The target is a glyoxalase family protein from Actinomycetes.

Target sequence: MSQTFTPYIMFPGNADEVFHYYQAIFGGELQIGHYSDVDTSKFPFDPPAEAVSHAELDGGLIHLAGGDGIAGPGRTLPPLDSDVYSFLIGLDSVPEAEALIAKLTGTGATVSMPFALAPWGDHYGQVTDRFGVMWAIVVPGTR

Starting nanobody, numbered sequentially from its first residue: QVQLQESGGGLVQAGGSLRLSCAASGNIYSGNFMGWYRQAPGKEREFVAAIFQFTVLWYADSVKGRFTISRDNAKNTVYLQMNSLKPEDTAVYYCASSLLEYWGQGTQVTVSS

Predicted complex (target, then binder):
Amino acid sequence: MSQTFTPYIMFPGNADEVFHYYQAIFGGELQIGHYSDVDTSKFPFDPPAEAVSHAELDGGLIHLAGGDGIAGPGRTLPPLDSDVYSFLIGLDSVPEAEALIAKLTGTGATVSMPFALAPWGDHYGQVTDRFGVMWAIVVPGTR
Amino acid sequence: QVQLQESGGGLVQAGGSLRLSCAASGNIYSGNFMGWYRQAPGKEREFVAAIFQFTVLWYADSVKGRFTISRDNAKNTVYLQMNSLKPEDTAVYYCASSLLEYWGQGTQVTVSS
Repeated sequence: MSQTFTPYIMFPGNADEVFHYYQAIFGGELQIGHYSDVDTSKFPFDPPAEAVSHAELDGGLIHLAGGDGIAGPGRTLPPLDSDVYSFLIGLDSVPEAEALIAKLTGTGATVSMPFALAPWGDHYGQVTDRFGVMWAIVVPGTR
Repeated sequence: QVQLQESGGGLVQAGGSLRLSCAASGNIYSGNFMGWYRQAPGKEREFVAAIFQFTVLWYADSVKGRFTISRDNAKNTVYLQMNSLKPEDTAVYYCASSLLEYWGQGTQVTVSS
């Protein structure tokens, strides 16, 4: 087994919508399953049939996995948005980065930091997508 | 596909402890549910404990406070620490993964009075 790292998100009920959106934005192959496809008769809980049991998007600009969170005893699902963590995408060229940012802003993202040449020599910017997830976009300088 | 290999069963006196292990091979994301079930002679297989979505722990009422489930992602292994064992805990213990699609062969736990 080779070492891997993949963010795994427990969505607040909208994983199906978010993963299909990310496939449209970032490309890649989406594998997605729902609890309607799972024999849950022996589960200690009764998950909603339409909820995402597991999803994985890979082969495009991002590798992301997750599913819809299940509220356990005494637990509610947290919102997807975060002031704490975000994701960083490195791209090879400024035109590619500008195109990605335009796709995001054209589909409801808010510019959190305008994409521009930074003092350290990279082009850098931040956008928050329509689901509240922040994406930092970087094009490394030629150092 | 996913393969599950169980270990740690055996004979123990009432009040004793055992730790079961289940090593999984294959796609780790298909194991977003990993758990333990048990089947006593003449009874249906029943839920014991599970880790759902890597962090959400569920326990059967009969084992709460005595059993602890845990996971070592580096070894792709799930554990069941069983303390304060009772004769009623005697059963074949099965590891399951991938939302119960895959099961191990079972390991016998026998608790003598």

All structures here are computed models, and every effect on binding is an estimate drawn from them that no experiment has tested.

The first variant carried Y29F in CDR1 and W58F in CDR2. Y29F with W58F vs. the starting design: predicted stronger, so both mutations were kept. Y29 had touched the target's Y8 and H54, and F29 kept only H54. W58 had lain against the target's P44, F45, G72 and P73, while F58 held just P44 and F45. Both new side chains stayed aromatic and greasy, which suits the proline and phenylalanine under position 58. The narrower contacts don't explain the gain, and the two mutations were not separated.

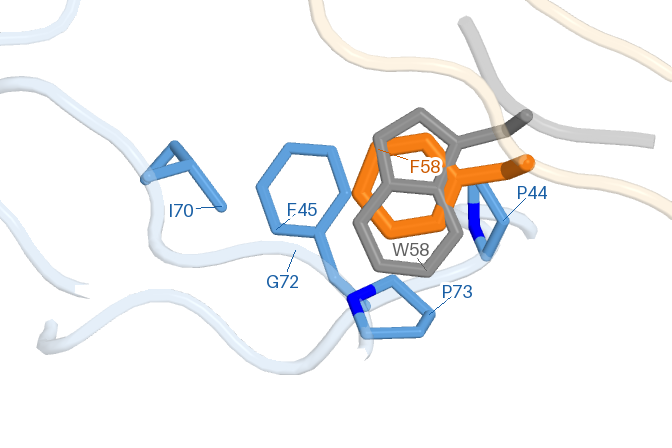
W58F in close-up, with the old side chain in gray, the new one in orange and the target's P44, F45, I70, G72 and P73 in blue. Each close-up shows one of several predicted models, with close polar atoms joined by dashes; a bond that most other predictions lack is treated as absent in the text.

The next variant was V56Y, in CDR2. From what the model said, V56Y likely enhanced binding, and it was carried forward. V56 had made only glancing contact with the target's I70, G72 and R75. Y56 rested on M10, I70 and R75 and hydrogen-bonded to the backbone of I70. Tyrosine probably suited this spot because it pairs a large aromatic ring with a polar hydroxyl, neither of which valine has. The gain came despite lost contacts elsewhere, among them a hydrogen bond from the binder's N32 to the target's Y8.

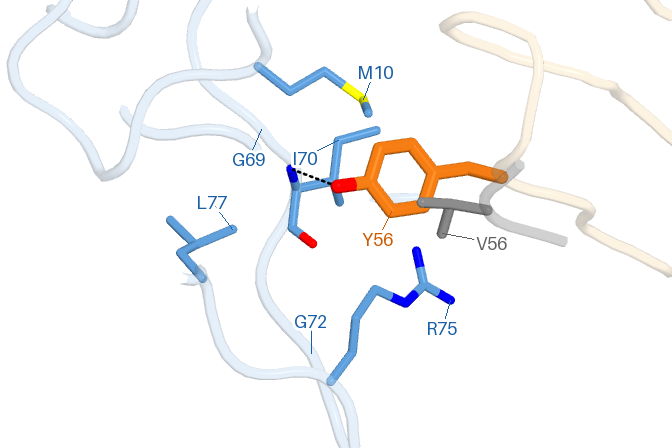
V56Y in close-up, with the target's M10, G69, I70, G72, R75 and L77.

G31L in CDR1 and F52V in CDR2 were then tried together. Note on G31L with F52V: predicted binding went up, and both stayed in. G31 had brushed the target's Y8, whereas L31 had no lasting contact with the target. V52 was smaller than F52 but still sat against the same two residues, F45 and I70. Nearby in CDR1, F29 reached the target's E56 and N32 gained a hydrogen bond to the backbone of S53. Those shifts may account for the improvement, but the model doesn't show which mutation caused them.

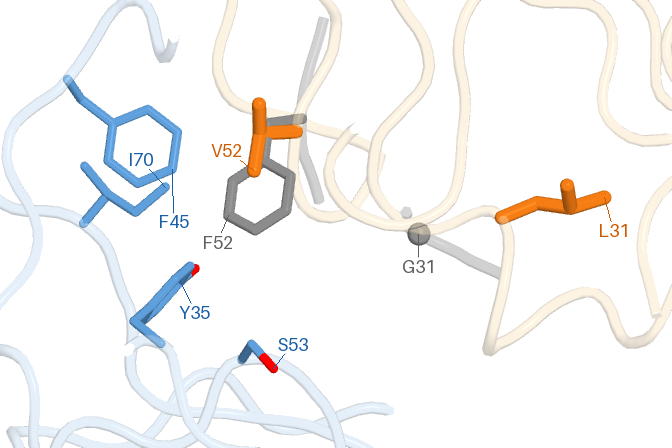
F52V and G31L in close-up, with the target's Y35, F45, S53 and I70.

The following variant was L99N, in CDR3. L99N in the binder, when compared with the best design so far, produced tighter predicted binding and became part of it. L99 had packed against the target's V38 and F43. N99 kept both neighbors and added a hydrogen bond to S53, which leucine's purely hydrocarbon side chain could not form. That extra polar contact is a plausible reason for the gain, though F33 and E101 in the binder also picked up contacts, with the target's F43 and V38 respectively.

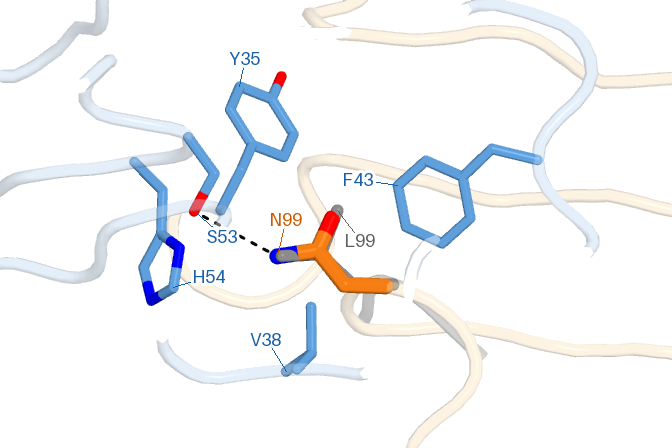
L99N in close-up, with the target's Y35, V38, F43, S53 and H54.

The same position was revisited with N99Q. N99Q vs. the best design so far: predicted equivalent, and N99 was retained. Q99 has the same amide group on a longer side chain. It stayed against the target's V38 and F43 and touched S53, but without the hydrogen bond. The binder's N32 also let go of the target's H54. Since the estimate hardly moved, the hydrogen bond to S53 was probably not decisive by itself.

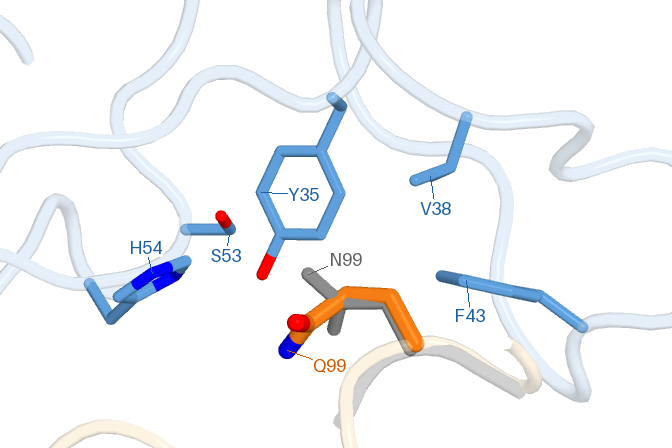
N99Q in close-up, with the target's Y35, V38, F43, S53 and H54.

Y56V in CDR2 and N99L in CDR3 came next, as a pair. From what the model said, Y56V with N99L likely diminished binding by a large margin, and neither was kept. Y56 had been covering the target's M10, G69, I70 and R75 and bonding to the backbone of I70. V56 only grazed I70 and R75. L99 still lay on V38 and F43 but lost the hydrogen bond to S53. The loss of tyrosine's ring and hydroxyl is a likely contributor, but this variant can't divide the blame between the two mutations.

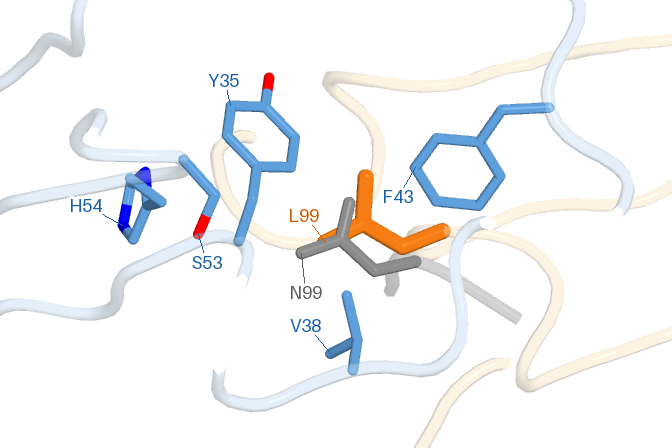
N99L in close-up, with the target's Y35, V38, F43, S53 and H54.

The next variant was N32Q, in CDR1. Note on N32Q: predicted binding stayed put, and N32 remained. N32 had hydrogen-bonded to the backbone of the target's S53 and rested on H54. Q32 held on to H54 but lost the hydrogen bond. Glutamine is just a longer version of asparagine, so the similar result is unsurprising, and it suggests that this hydrogen bond added little.

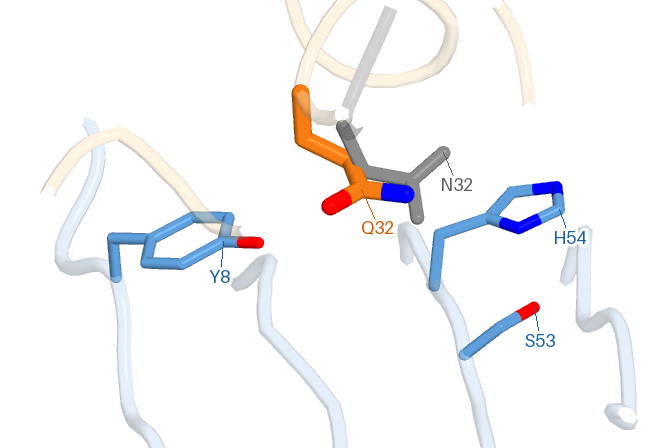
N32Q in close-up, with the target's Y8, S53 and H54.

V52M and Y56P, both in CDR2, were tried together. V52M with Y56P in the binder, when compared with the best design so far, produced much looser predicted binding, and both were dropped. V52 had been lying against the target's F45 and I70, and Y56 against M10, G69, I70 and R75. The model could not place this variant reliably on the target, so there are no new contacts to compare. Proline has neither an aromatic ring nor a hydroxyl, which may have hurt at position 56, but the share due to V52M is unknown.

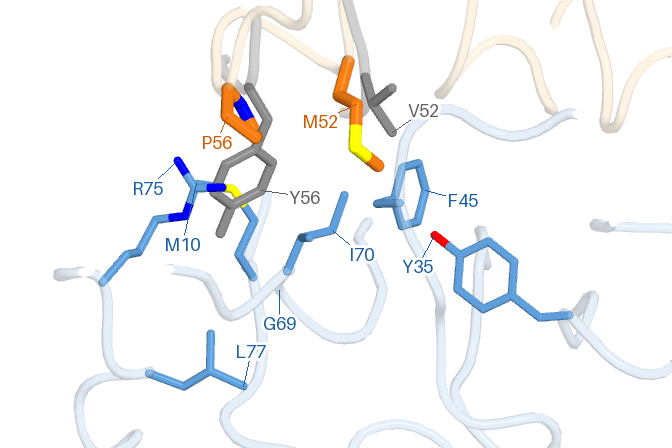
Y56P and V52M laid onto the earlier design's pose, with the target's M10, Y35, F45, G69, I70, R75 and L77.

S98G changed a CDR3 residue. S98G vs. the best design so far: predicted weaker, so S98 stayed. Neither serine nor glycine had a lasting contact with the target here, so any effect must have been indirect. In CDR1, the binder's N27 lost its hydrogen bond to the target's E56, and F29 moved off T6 and Y8 and onto H54. Glycine makes a chain more flexible, which may have disturbed the loop, but the contacts don't settle the matter.

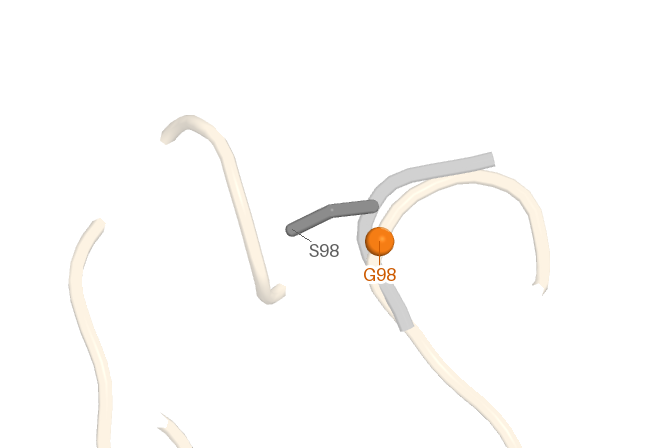
S98G in close-up, where no target residue is near enough to be drawn.

The next pair was F33V in CDR1 and V52W in CDR2. From what the model said, F33V with V52W likely diminished binding severely, and neither was carried forward. F33 had been pressed against the target's F43 and P44, and V52 against F45 and I70. No trustworthy placement came out for the variant, so its own contacts are unknown. Valine offers less greasy surface than phenylalanine, and tryptophan is far bulkier than valine. Either change could have done the damage.

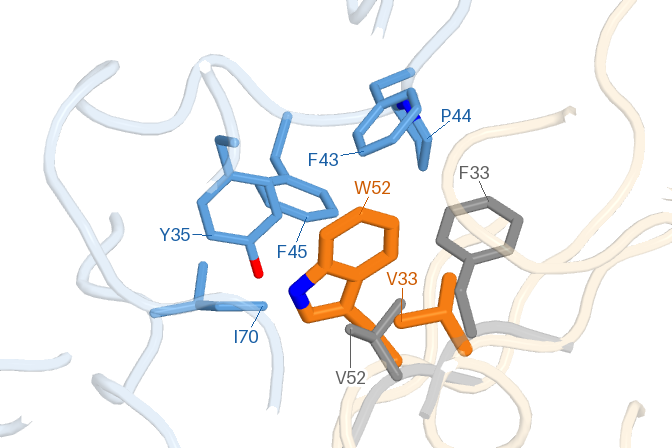
V52W and F33V laid onto the earlier design's pose, with the target's Y35, F43, P44, F45 and I70.

E101Q, in CDR3, was tried alone. Note on E101Q: predicted binding stayed where it was, and E101 was kept. Both E101 and Q101 lay against the target's V38. The mutation removed a negative charge but left the size nearly unchanged. As V38 is uncharged, the charge probably had little to do there.

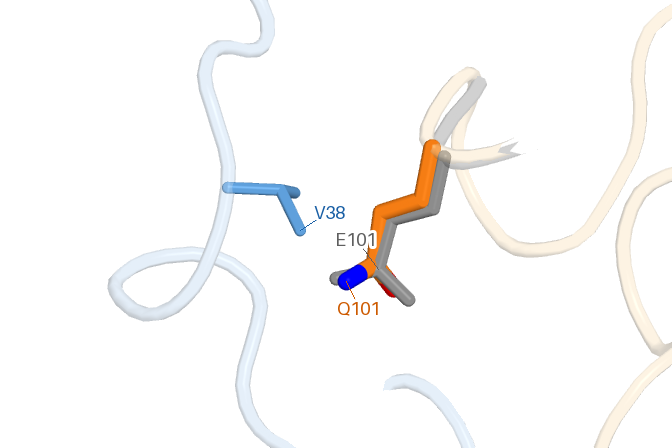
E101Q in close-up, with the target's V38.

Position 32 in CDR1 was then changed by N32Y. N32Y in the binder, when compared with the best design so far, produced tighter predicted binding, and Y32 was carried forward. N32 had rested on the target's H54 and bonded to the backbone of S53. Y32 spread over Y35, S53 and H54. Its large aromatic side chain probably suited a patch containing two other ring-bearing residues. The gain came even though the binder's N99 lost its contacts with V38, F43 and S53.

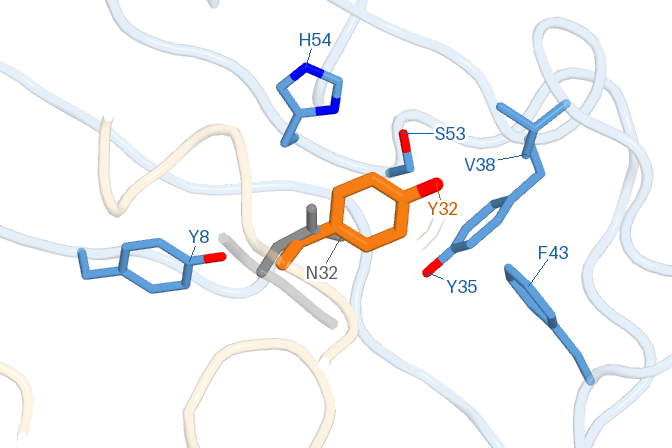
N32Y in close-up, with the target's Y8, Y35, V38, F43, S53 and H54.

Y56V was now tested alone, on the design carrying Y32. Y56V vs. the best design so far: predicted much weaker, and Y56 stayed. Y56 had covered the target's M10, G69 and I70 and bonded to the backbone of I70, whereas V56 kept no lasting contact. Nearby, the binder's Y32 lost Y35, and Q53 lost Y8 and its hydrogen bond to the backbone of S53. Valine is probably too small, and too nonpolar, to replace tyrosine here.

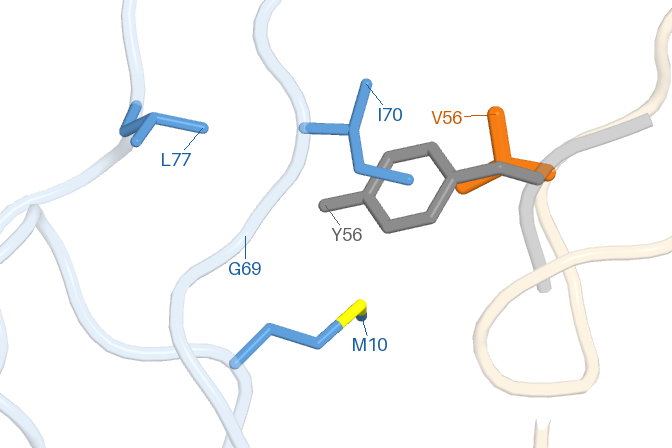
Y56V in close-up, with the target's M10, G69, I70 and L77.

F54G and Y56F, neighbors in CDR2, were combined next. From what the model said, F54G with Y56F likely diminished binding drastically, and both were set aside. F54 had packed against the target's Y8, a contact that glycine, with no side chain, can't replace. Y56F kept the ring but removed the hydroxyl, and with it the means to bond to the backbone of I70. The variant had no dependable modeled placement, so the two effects can't be told apart.

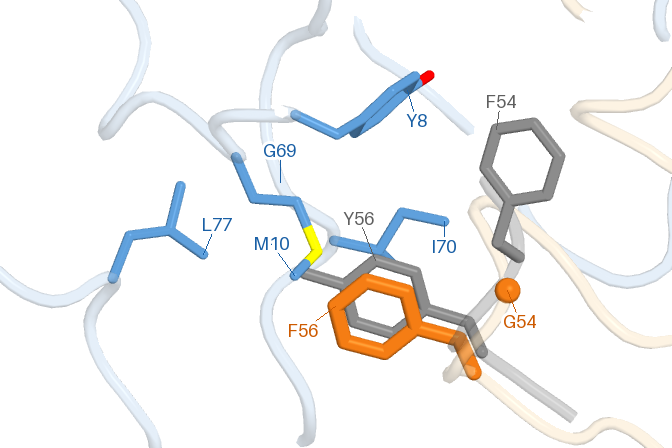
Y56F and F54G in close-up, with the target's Y8, M10, G69, I70 and L77.

Y56L, also in CDR2, was tested alone. Note on Y56L: predicted binding went down, and Y56 was retained. L56 still touched the target's I70 but gave up M10, G69 and the hydrogen bond to the backbone of I70. The binder's F58 also came away from I70. Leucine is greasy enough for I70, but it lacks tyrosine's ring and hydroxyl, which is the likeliest reason for the drop.

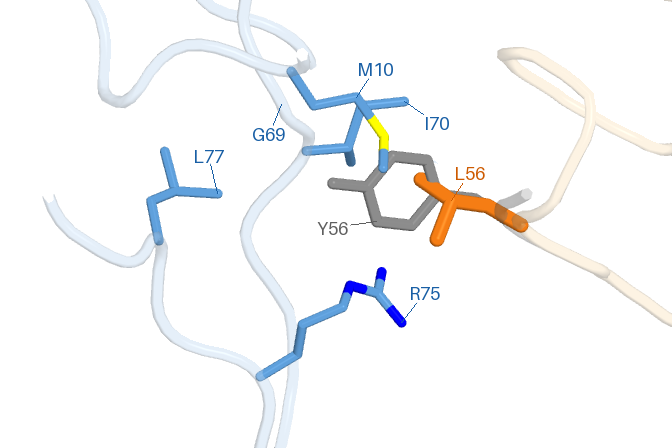
Y56L in close-up, with the target's M10, G69, I70, R75 and L77.

The best design overall was therefore the N32Y variant, which also carries Y29F, G31L, F52V, V56Y, W58F and L99N. It was predicted to bind far better than the starting nanobody.

Final nanobody: QVQLQESGGGLVQAGGSLRLSCAASGNIFSLYFMGWYRQAPGKEREFVAAIVQFTYLFYADSVKGRFTISRDNAKNTVYLQMNSLKPEDTAVYYCASSNLEYWGQGTQVTVSS

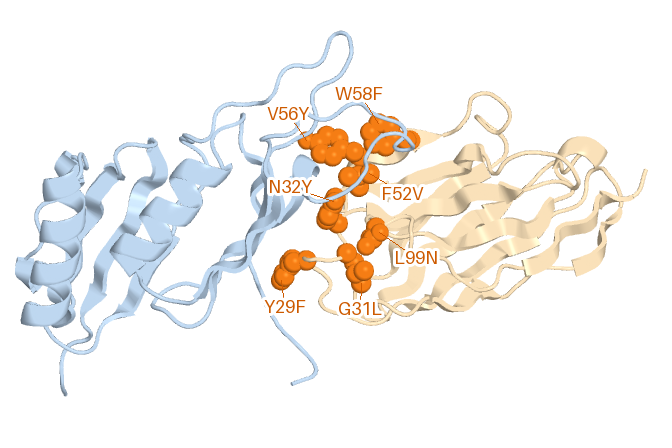
The whole final complex, with the target in pale blue, the binder in pale orange and the side chains that differ from the start as orange spheres.

For this target, the predictions favor a mostly aromatic and greasy binder surface with a few well-placed polar groups. Position 56 is the clearest case. Tyrosine there covers the target's M10, G69 and I70 and bonds to the backbone of I70. Valine and leucine each looked worse when tested alone, while phenylalanine and proline appeared only in failed pairs. Position 32 favors tyrosine, which lies over the target's Y35, S53 and H54, with asparagine and glutamine roughly level behind it.

Around the target's F43, P44, F45 and I70, the final model uses F33, V52 and F58. Phenylalanine at 58 and valine at 52 arrived in successful pairs, so their separate value is unproven. Swapping F33 for valine, or V52 for methionine or tryptophan, is a risk, though those changes were never isolated. F54, against the target's Y8, calls for the same caution.

Position 99 favored asparagine over leucine, and glutamine did about as well. Position 101 accepted glutamate or glutamine, and serine is the safer choice at 98 even though it doesn't touch the target. Q53 and Y37, which hydrogen-bond to the target's backbone, were never varied, and keeping them is the cautious choice. Above all, the predictions advise against giving up the tyrosine at 56 for a smaller, purely greasy side chain.